# Reading a nanobody interface, swap by swap

The target is a bacterial HPr domain-containing protein.

Target sequence: MNYGERLVTVENRLGLHARPAAELVKLAAKFESEITISKDEMAVNGKSILGVMTLAAECGSVLLLKAEGADAERAVEELAKLLAHNYQEE

Starting nanobody, numbered sequentially: QVKLEESGGGLVQAGGSLRLSCAASGSSIIRYVMGWFRQAPGKEREFVADISSRKGTTYYADSVKGRFTIYRDNYKNTVYLQMNSLKPEDTAVYYCNAVDSETGAQYWGQGTQVTVSS

The two are predicted to dock like this:
Amino acid sequence: MNYGERLVTVENRLGLHARPAAELVKLAAKFESEITISKDEMAVNGKSILGVMTLAAECGSVLLLKAEGADAERAVEELAKLLAHNYQEE
Amino acid sequence: QVKLEESGGGLVQAGGSLRLSCAASGSSIIRYVMGWFRQAPGKEREFVADISSRKGTTYYADSVKGRFTIYRDNYKNTVYLQMNSLKPEDTAVYYCNAVDSETGAQYWGQGTQVTVSS
Repeated sequence: MNYGERLVTVENRLGLHARPAAELVKLAAKFESEITISKDEMAVNGKSILGVMTLAAECGSVLLLKAEGADAERAVEELAKLLAHNYQEE
Repeated sequence: QVKLEESGGGLVQAGGSLRLSCAASGSSIIRYVMGWFRQAPGKEREFVADISSRKGTTYYADSVKGRFTIYRDNYKNTVYLQMNSLKPEDTAVYYCNAVDSETGAQYWGQGTQVTVSS
């Protein structure tokens, strides 16, 4: 069983609100691995929109991404790239 | 629970090199995902590199890949960032970060300034 962990900064100016949270969950759902996202000591299921919204991660928040499964390393890499992009919000 | 102290920053000309150090005390760094972040004036803090707690797997931001290397010395309880081929856009305060792999608790150093002149 593969395991991945890495850090990422939320770079979206409005933080990880409903729209980027939905995109993150949509991406996470494509991976077989279990996905855990932590902000400080609060850990949530990365495939749960309610879980991800509960983080209330603001721009500049540092998150710990953890994945466990066959595609774990690719999962943390792809999720980190999504979180590091600064989306233009309308 | 862990204290972090960065050093090694300074003024360097473009194309030059610097090595940053992050000395940890109070706990062994093997327990943590250790990372380097940077913040330039007027910008949000951004990820630079990290090294995982168990395997020592490394990840890099695309902007530094091939130029920067993160590594650790468990005996010295220290994490390093070797920065080569420096560019003016690398100018920032660099922060060392430790995140407990099990609990998610985060610890930060005070930062060290890196200034790259053209």

Every structure here is a model of the complex, and every binding outcome is predicted from such models rather than measured.

## CDR3 and its neighbours

What happens with G104A/Q106E? In the starting nanobody, our reference, G104 grazes target D40 and E41, while Q106 packs against target V62 and hydrogen-bonds to its backbone. Computed binding goes down. E106 loses those contacts and sits near target D40, where like charges probably repel.

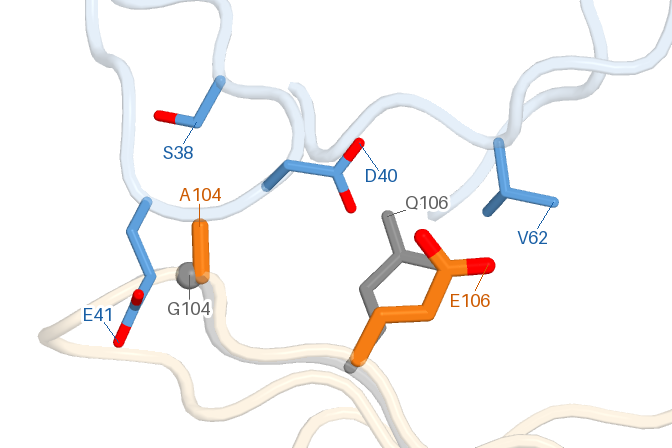
Q106E and G104A near target S38, D40, E41 and V62, with old side chains gray, new ones orange and target residues blue. Each close-up shows one of several predicted models, with close polar atoms joined by dashes; a bond that most other predictions lack is treated as absent in the text.

Suppose G104A comes instead with R54E, at a CDR2 position lacking steady contact? Predicted affinity is lower. A104 rests against target S38, and E54 brushes target Y3 and E5. Either the shared alanine or the added acid could be responsible.

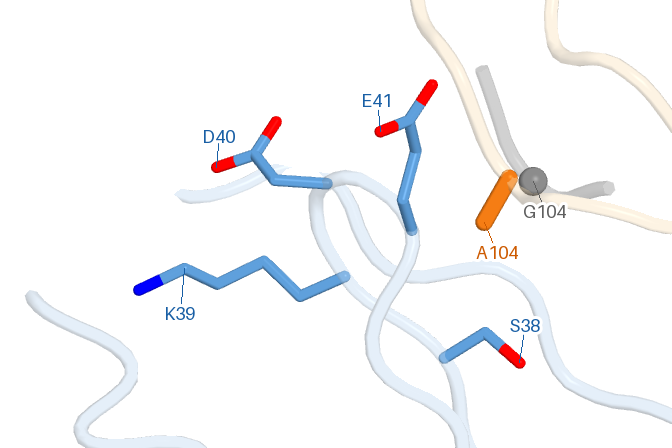
G104A beside target S38, K39, D40 and E41.

What about D100Q, where the aspartate only skims target L64? This mutant is expected to be a stronger binder and becomes the reference. Q100 is just as peripheral, but neighbouring S101 gains a hydrogen bond to target Y3. Shedding a negative charge may suit this acidic surface.

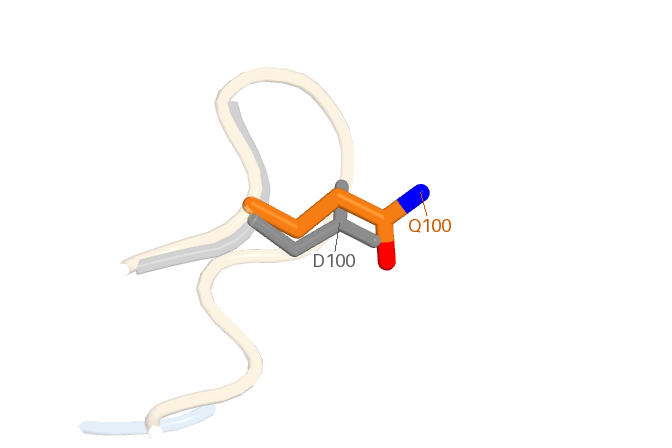
D100Q, with no target residue close enough to draw.

Next door, S101 hydrogen-bonds to target Y3 and E5, and through its backbone to target K66. How does S101D fare? Computed binding goes down sharply, and the complex cannot be modelled reliably. Serine's small hydroxyl can donate a hydrogen bond to glutamate, which a charged aspartate cannot, so that pairing probably matters.

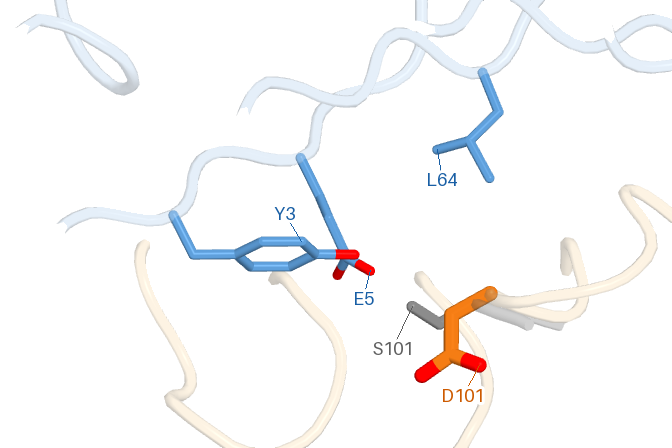
S101D with target Y3, E5 and L64.

## CDR2 and the strand around target E5

S53 holds target E5 through both backbone and side chain. What does S53Y do? It is expected to hurt. Y53 hardly reaches E5, and binder V33 loses touch with target L64. The ring apparently cannot reproduce serine's short-range bonding.

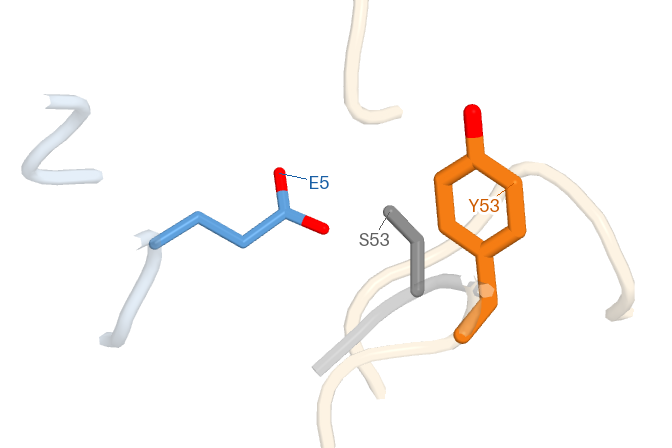
S53Y beside target E5.

And D50N/S53Y, given that D50 lies against target R6 and L7 and bonds to the L7 backbone? Predicted affinity is higher, and this becomes the reference.

N50 bonds to the backbones of both target E5 and L7, and Y53 keeps a backbone bond to E5. In the framework, E44 packs against target C59, F47 meets target L7 and R45 bonds to target T9, although binder K55 loses its salt bridge to target E73. Since S53Y alone is unfavorable, the credit goes to D50N, probably because an amide can donate hydrogen bonds as well as accept them.

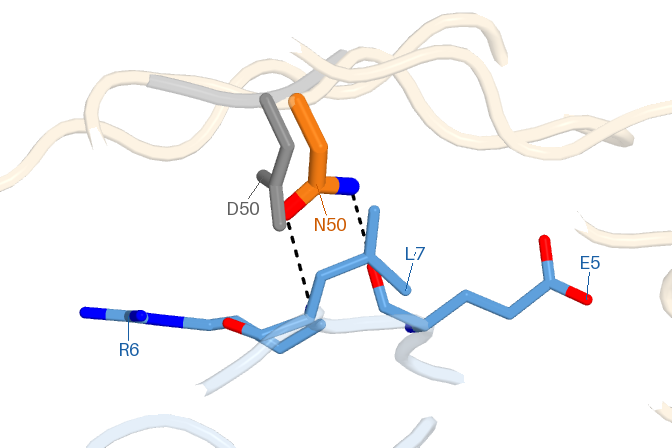
D50N alongside target E5, R6 and L7.

## The loops around target L7

Where does V99I/G104P lead? In CDR3, V99 packs against target L7 and L64, and G104 grazes target S38, D40 and E41. The mutant is expected to be a much weaker binder, with no dependable placement. Isoleucine might crowd the leucines, or proline might distort the loop.

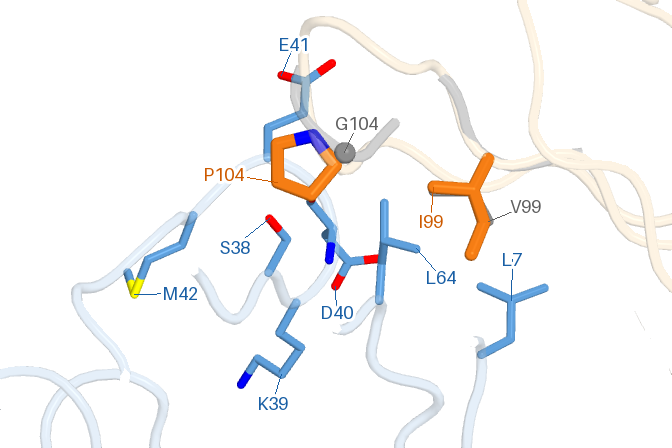
G104P and V99I, overlaid on the earlier pose, with target L7, L64 and S38 to M42.

Y53 bonds to target E5 only through its backbone, and R54 now leans on target Y3. What follows from Y53S/R54V? Computed binding goes up, and both swaps enter the reference. S53 recovers its side-chain bond to E5, while V54 makes no lasting contact. The restored bond is a plausible reason, though valine's share is unknown.

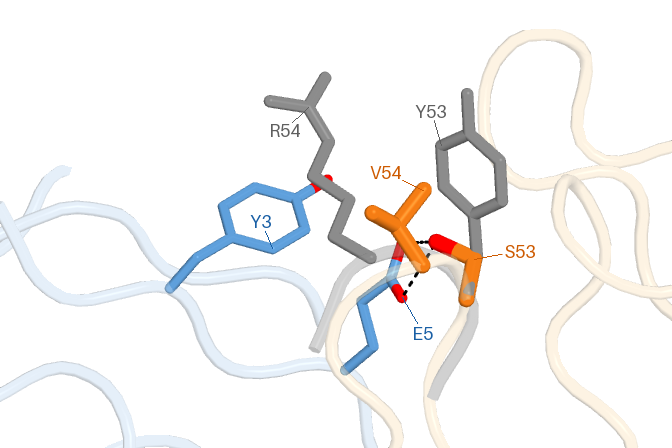
Y53S and R54V near target Y3 and E5.

Now consider G35Y/Y59R. G35 in CDR1 just reaches target L7, while Y59 in CDR2 spreads across target E5, R6, V76 and E77. What should we expect? Predicted affinity is far lower, and the binding arrangement is uncertain. A ring may not fit in glycine's place, and arginine may replace tyrosine's broad packing poorly.

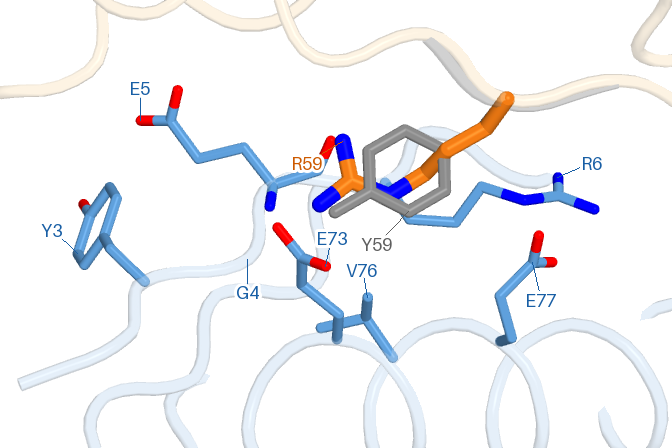
Y59R, overlaid on the earlier pose, among target Y3 to R6, E73, V76 and E77.

How about S52Y/N97L, where S52 rests on target E5 and N97 skims target L7? The pair is expected to hurt. Y52 bonds to the backbone of target Y3 and packs on target G4 and E5, L97 packs on L7, and binder K65 gains a salt bridge to target E77. However, S53 loses both bonds to E5 and Y59 leaves E77, losses that seem to outweigh the gains.

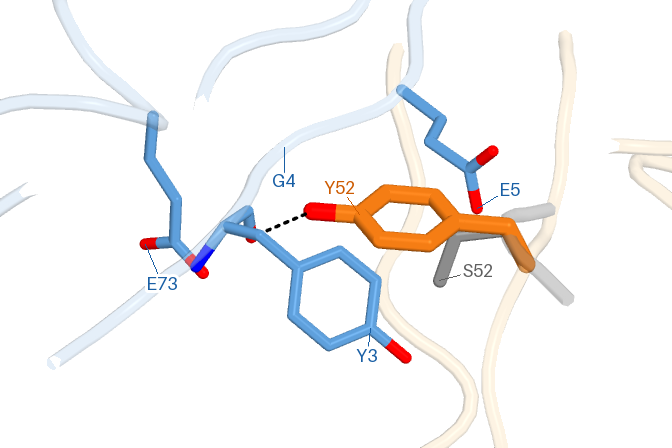
S52Y with target Y3, G4, E5 and E73.

V33 sits against target E5, L7 and L64, and S101 bonds to target E5 and K66. What comes of V33L/S101Q? Computed binding falls steeply. Both new residues keep the same partners, and S52 gains a bond to E5, though V99 slips off L64. The contacts do little to explain so large a drop.

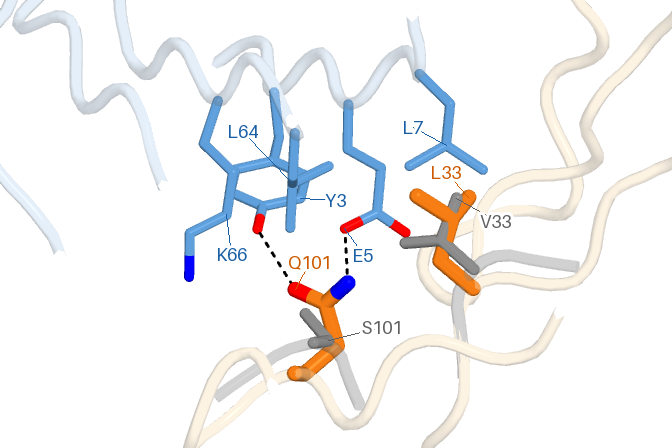
V33L and S101Q among target Y3, E5, L7, L64 and K66.

N50 bonds to the backbones of target E5 and L7. What does N50D do on its own? Predicted affinity is much lower. D50 keeps the L7 bond but loses the one to E5, while R45 lets go of target T9 and F47 of target R6 and L7. This supports the idea that the amide's hydrogen-bond donor helps seat the binder along the strand.

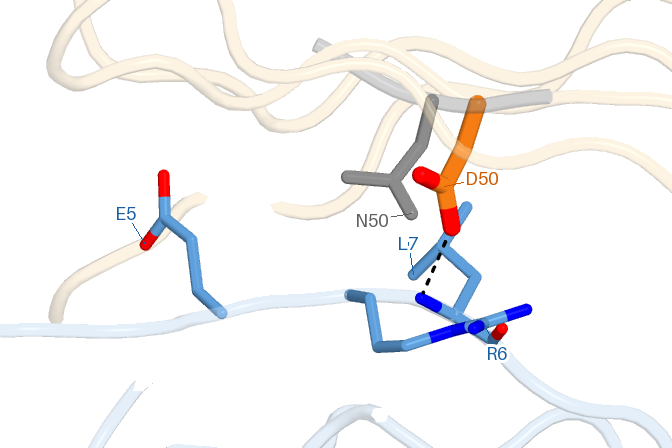
N50D beside target E5, R6 and L7.

G35 and N97 each touch target L7 only lightly. What is the effect of G35R/N97I? The mutant is expected to be a far weaker binder, and no trustworthy complex emerges. Position 35 may again lack room for a large side chain, though isoleucine could also contribute.

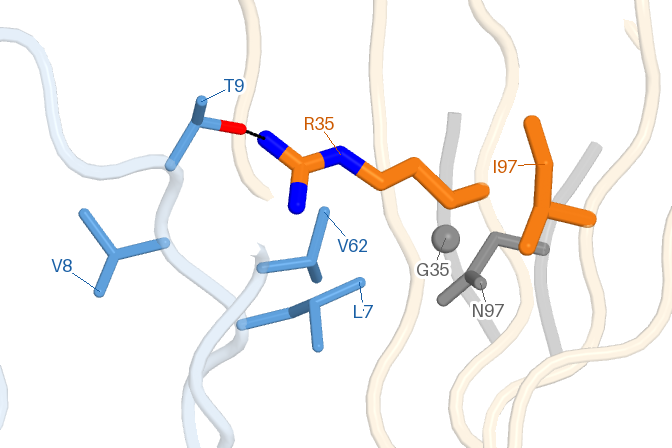
G35R and N97I near target L7, V8, T9 and V62.

## The contacts flanking target E5

What if we make S101G/T103I? S101 bonds to target E5 and K66, while T103 brushes target D40 and E41. Computed binding goes down a long way. G101 retains only the backbone bond to K66, I103 remains peripheral, and A105 loses its packing on E41. The missing hydroxyl is a likely contributor.

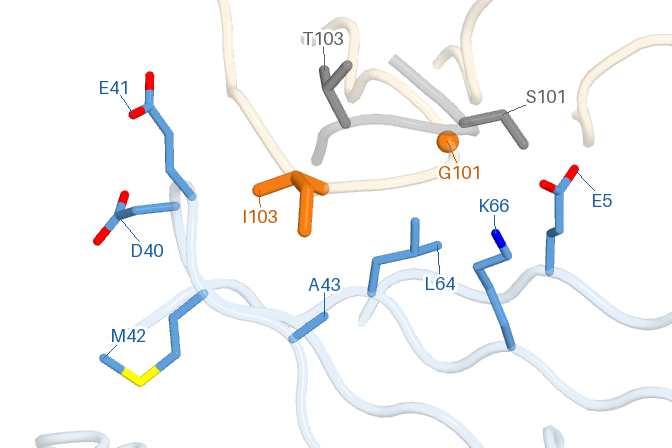
S101G and T103I with target E5, D40 to A43, L64 and K66.

Take V33I/N50D, with V33 on target E5, L7 and L64, and N50 bonded to the target strand. How do they do together? They are expected to hurt badly. I33 trades L64 for target R6, and D50 again lacks the bond to E5, with the same framework contacts lost. N50D alone causes a large predicted drop, so isoleucine's effect remains unclear.

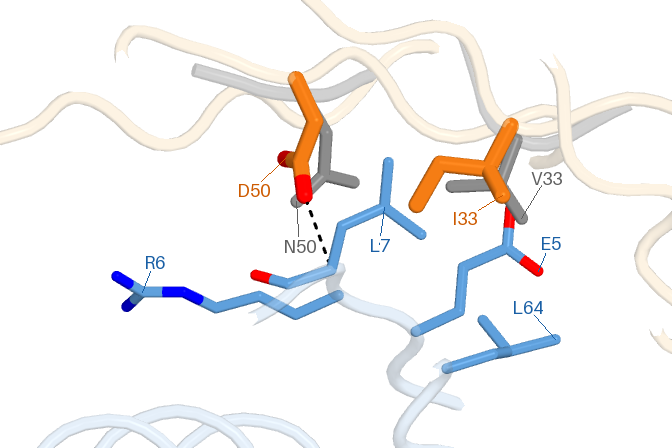
V33I and N50D by target E5, R6, L7 and L64.

S53 and S101 both hydrogen-bond to target E5. What does S53D/S101E bring? Predicted affinity is far lower, and the model finds no convincing fit. Two hydroxyls have become carboxylates beside a glutamate, making repulsion a likely explanation.

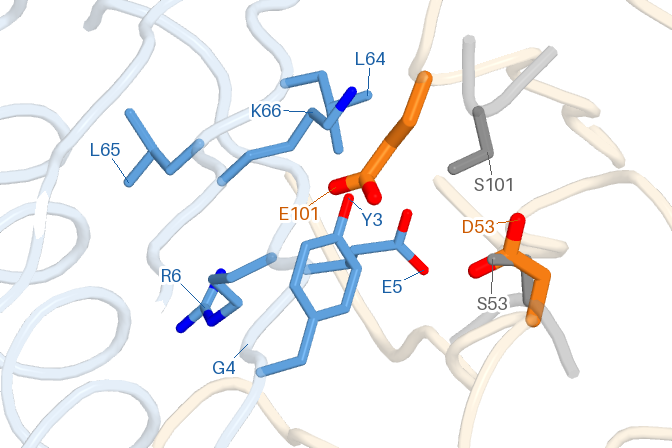
S101E and S53D, overlaid on the earlier pose, with target Y3 to R6 and L64 to K66.

And G35A/S101F, starting from G35's light touch on target L7 and S101's bonds to target E5 and K66? This mutant is expected to be a much weaker binder. A35 still only grazes L7. F101 packs on E5 and K66 and keeps its backbone bond, but has no hydroxyl for E5. V54 gains contact with E5, while N50 stops packing on L7. Extra packing seemingly cannot replace serine, although alanine may share the blame.

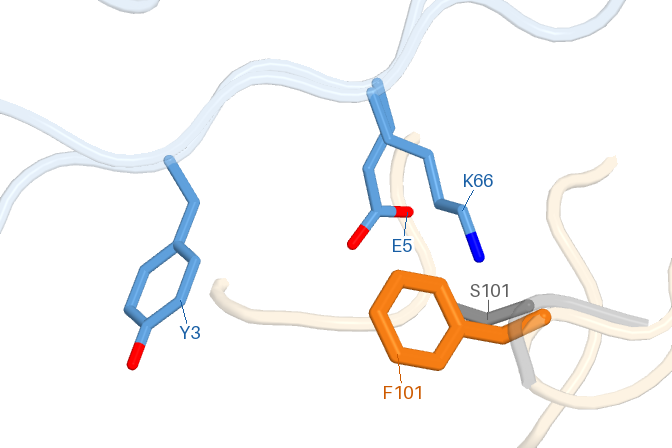
S101F among target Y3, E5 and K66.

What do we get from S52H/Y59F, where S52 rests on target E5 and Y59 covers target E5, R6, V76 and E77? Computed binding drops heavily, leaving the binder's position in doubt. Histidine may crowd its neighbours, or tyrosine's hydroxyl may matter; the pair cannot tell us which.

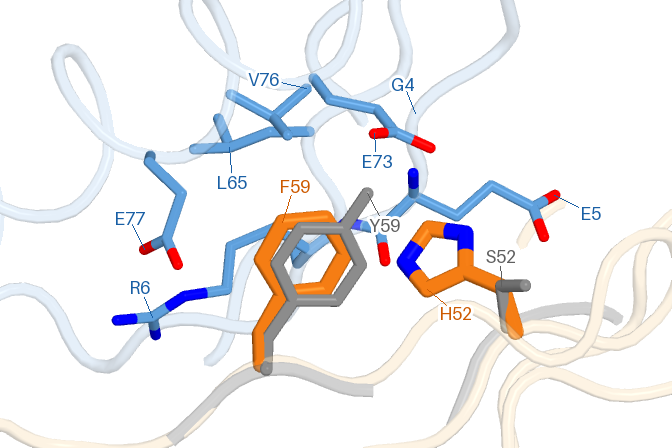
Y59F and S52H, overlaid on the earlier pose, near target G4 to R6, L65, E73, V76 and E77.

## What the target asks of a binder

The best design carries D50N/R54V/D100Q. It has a confidently modelled interface and is expected to be a far stronger binder than the starting nanobody.

Final sequence: QVKLEESGGGLVQAGGSLRLSCAASGSSIIRYVMGWFRQAPGKEREFVANISSVKGTTYYADSVKGRFTIYRDNYKNTVYLQMNSLKPEDTAVYYCNAVQSETGAQYWGQGTQVTVSS

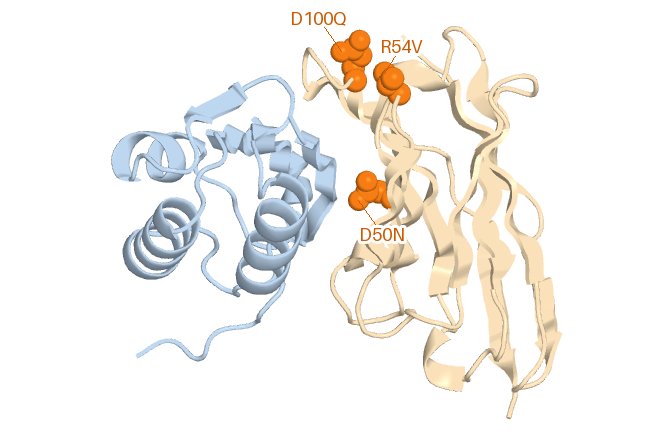
The final complex, with the target pale blue, the binder pale orange and side chains that differ from the start as orange spheres.

The predictions favor neutral hydrogen-bond donors along the target strand around E5 and L7: asparagine at binder position 50 for the backbone, and small serines at 53 and 101 for the E5 side chain. These have the firmest support, since single swaps test each one. Glutamine is also preferred to aspartate at 100.

Hydrophobic packing supplies much of the rest. Binder V33 and V99 cover target L7 and L64, F37 and F47 meet L7, and F37 and W108 meet target V62, whose backbone bonds to binder Q106. Binder Y59 bridges the strand and the helix bearing target V76 and E77.

The predictions disfavor acids at binder positions 50 and 101, and probably elsewhere near target E5 and D40. They also lean against larger residues at 33, 35, 52, 97, 99 and 104, though that evidence comes only from paired swaps. On this surface, they favor compact side chains that preserve the hydrogen bonds over bulk that merely adds contact.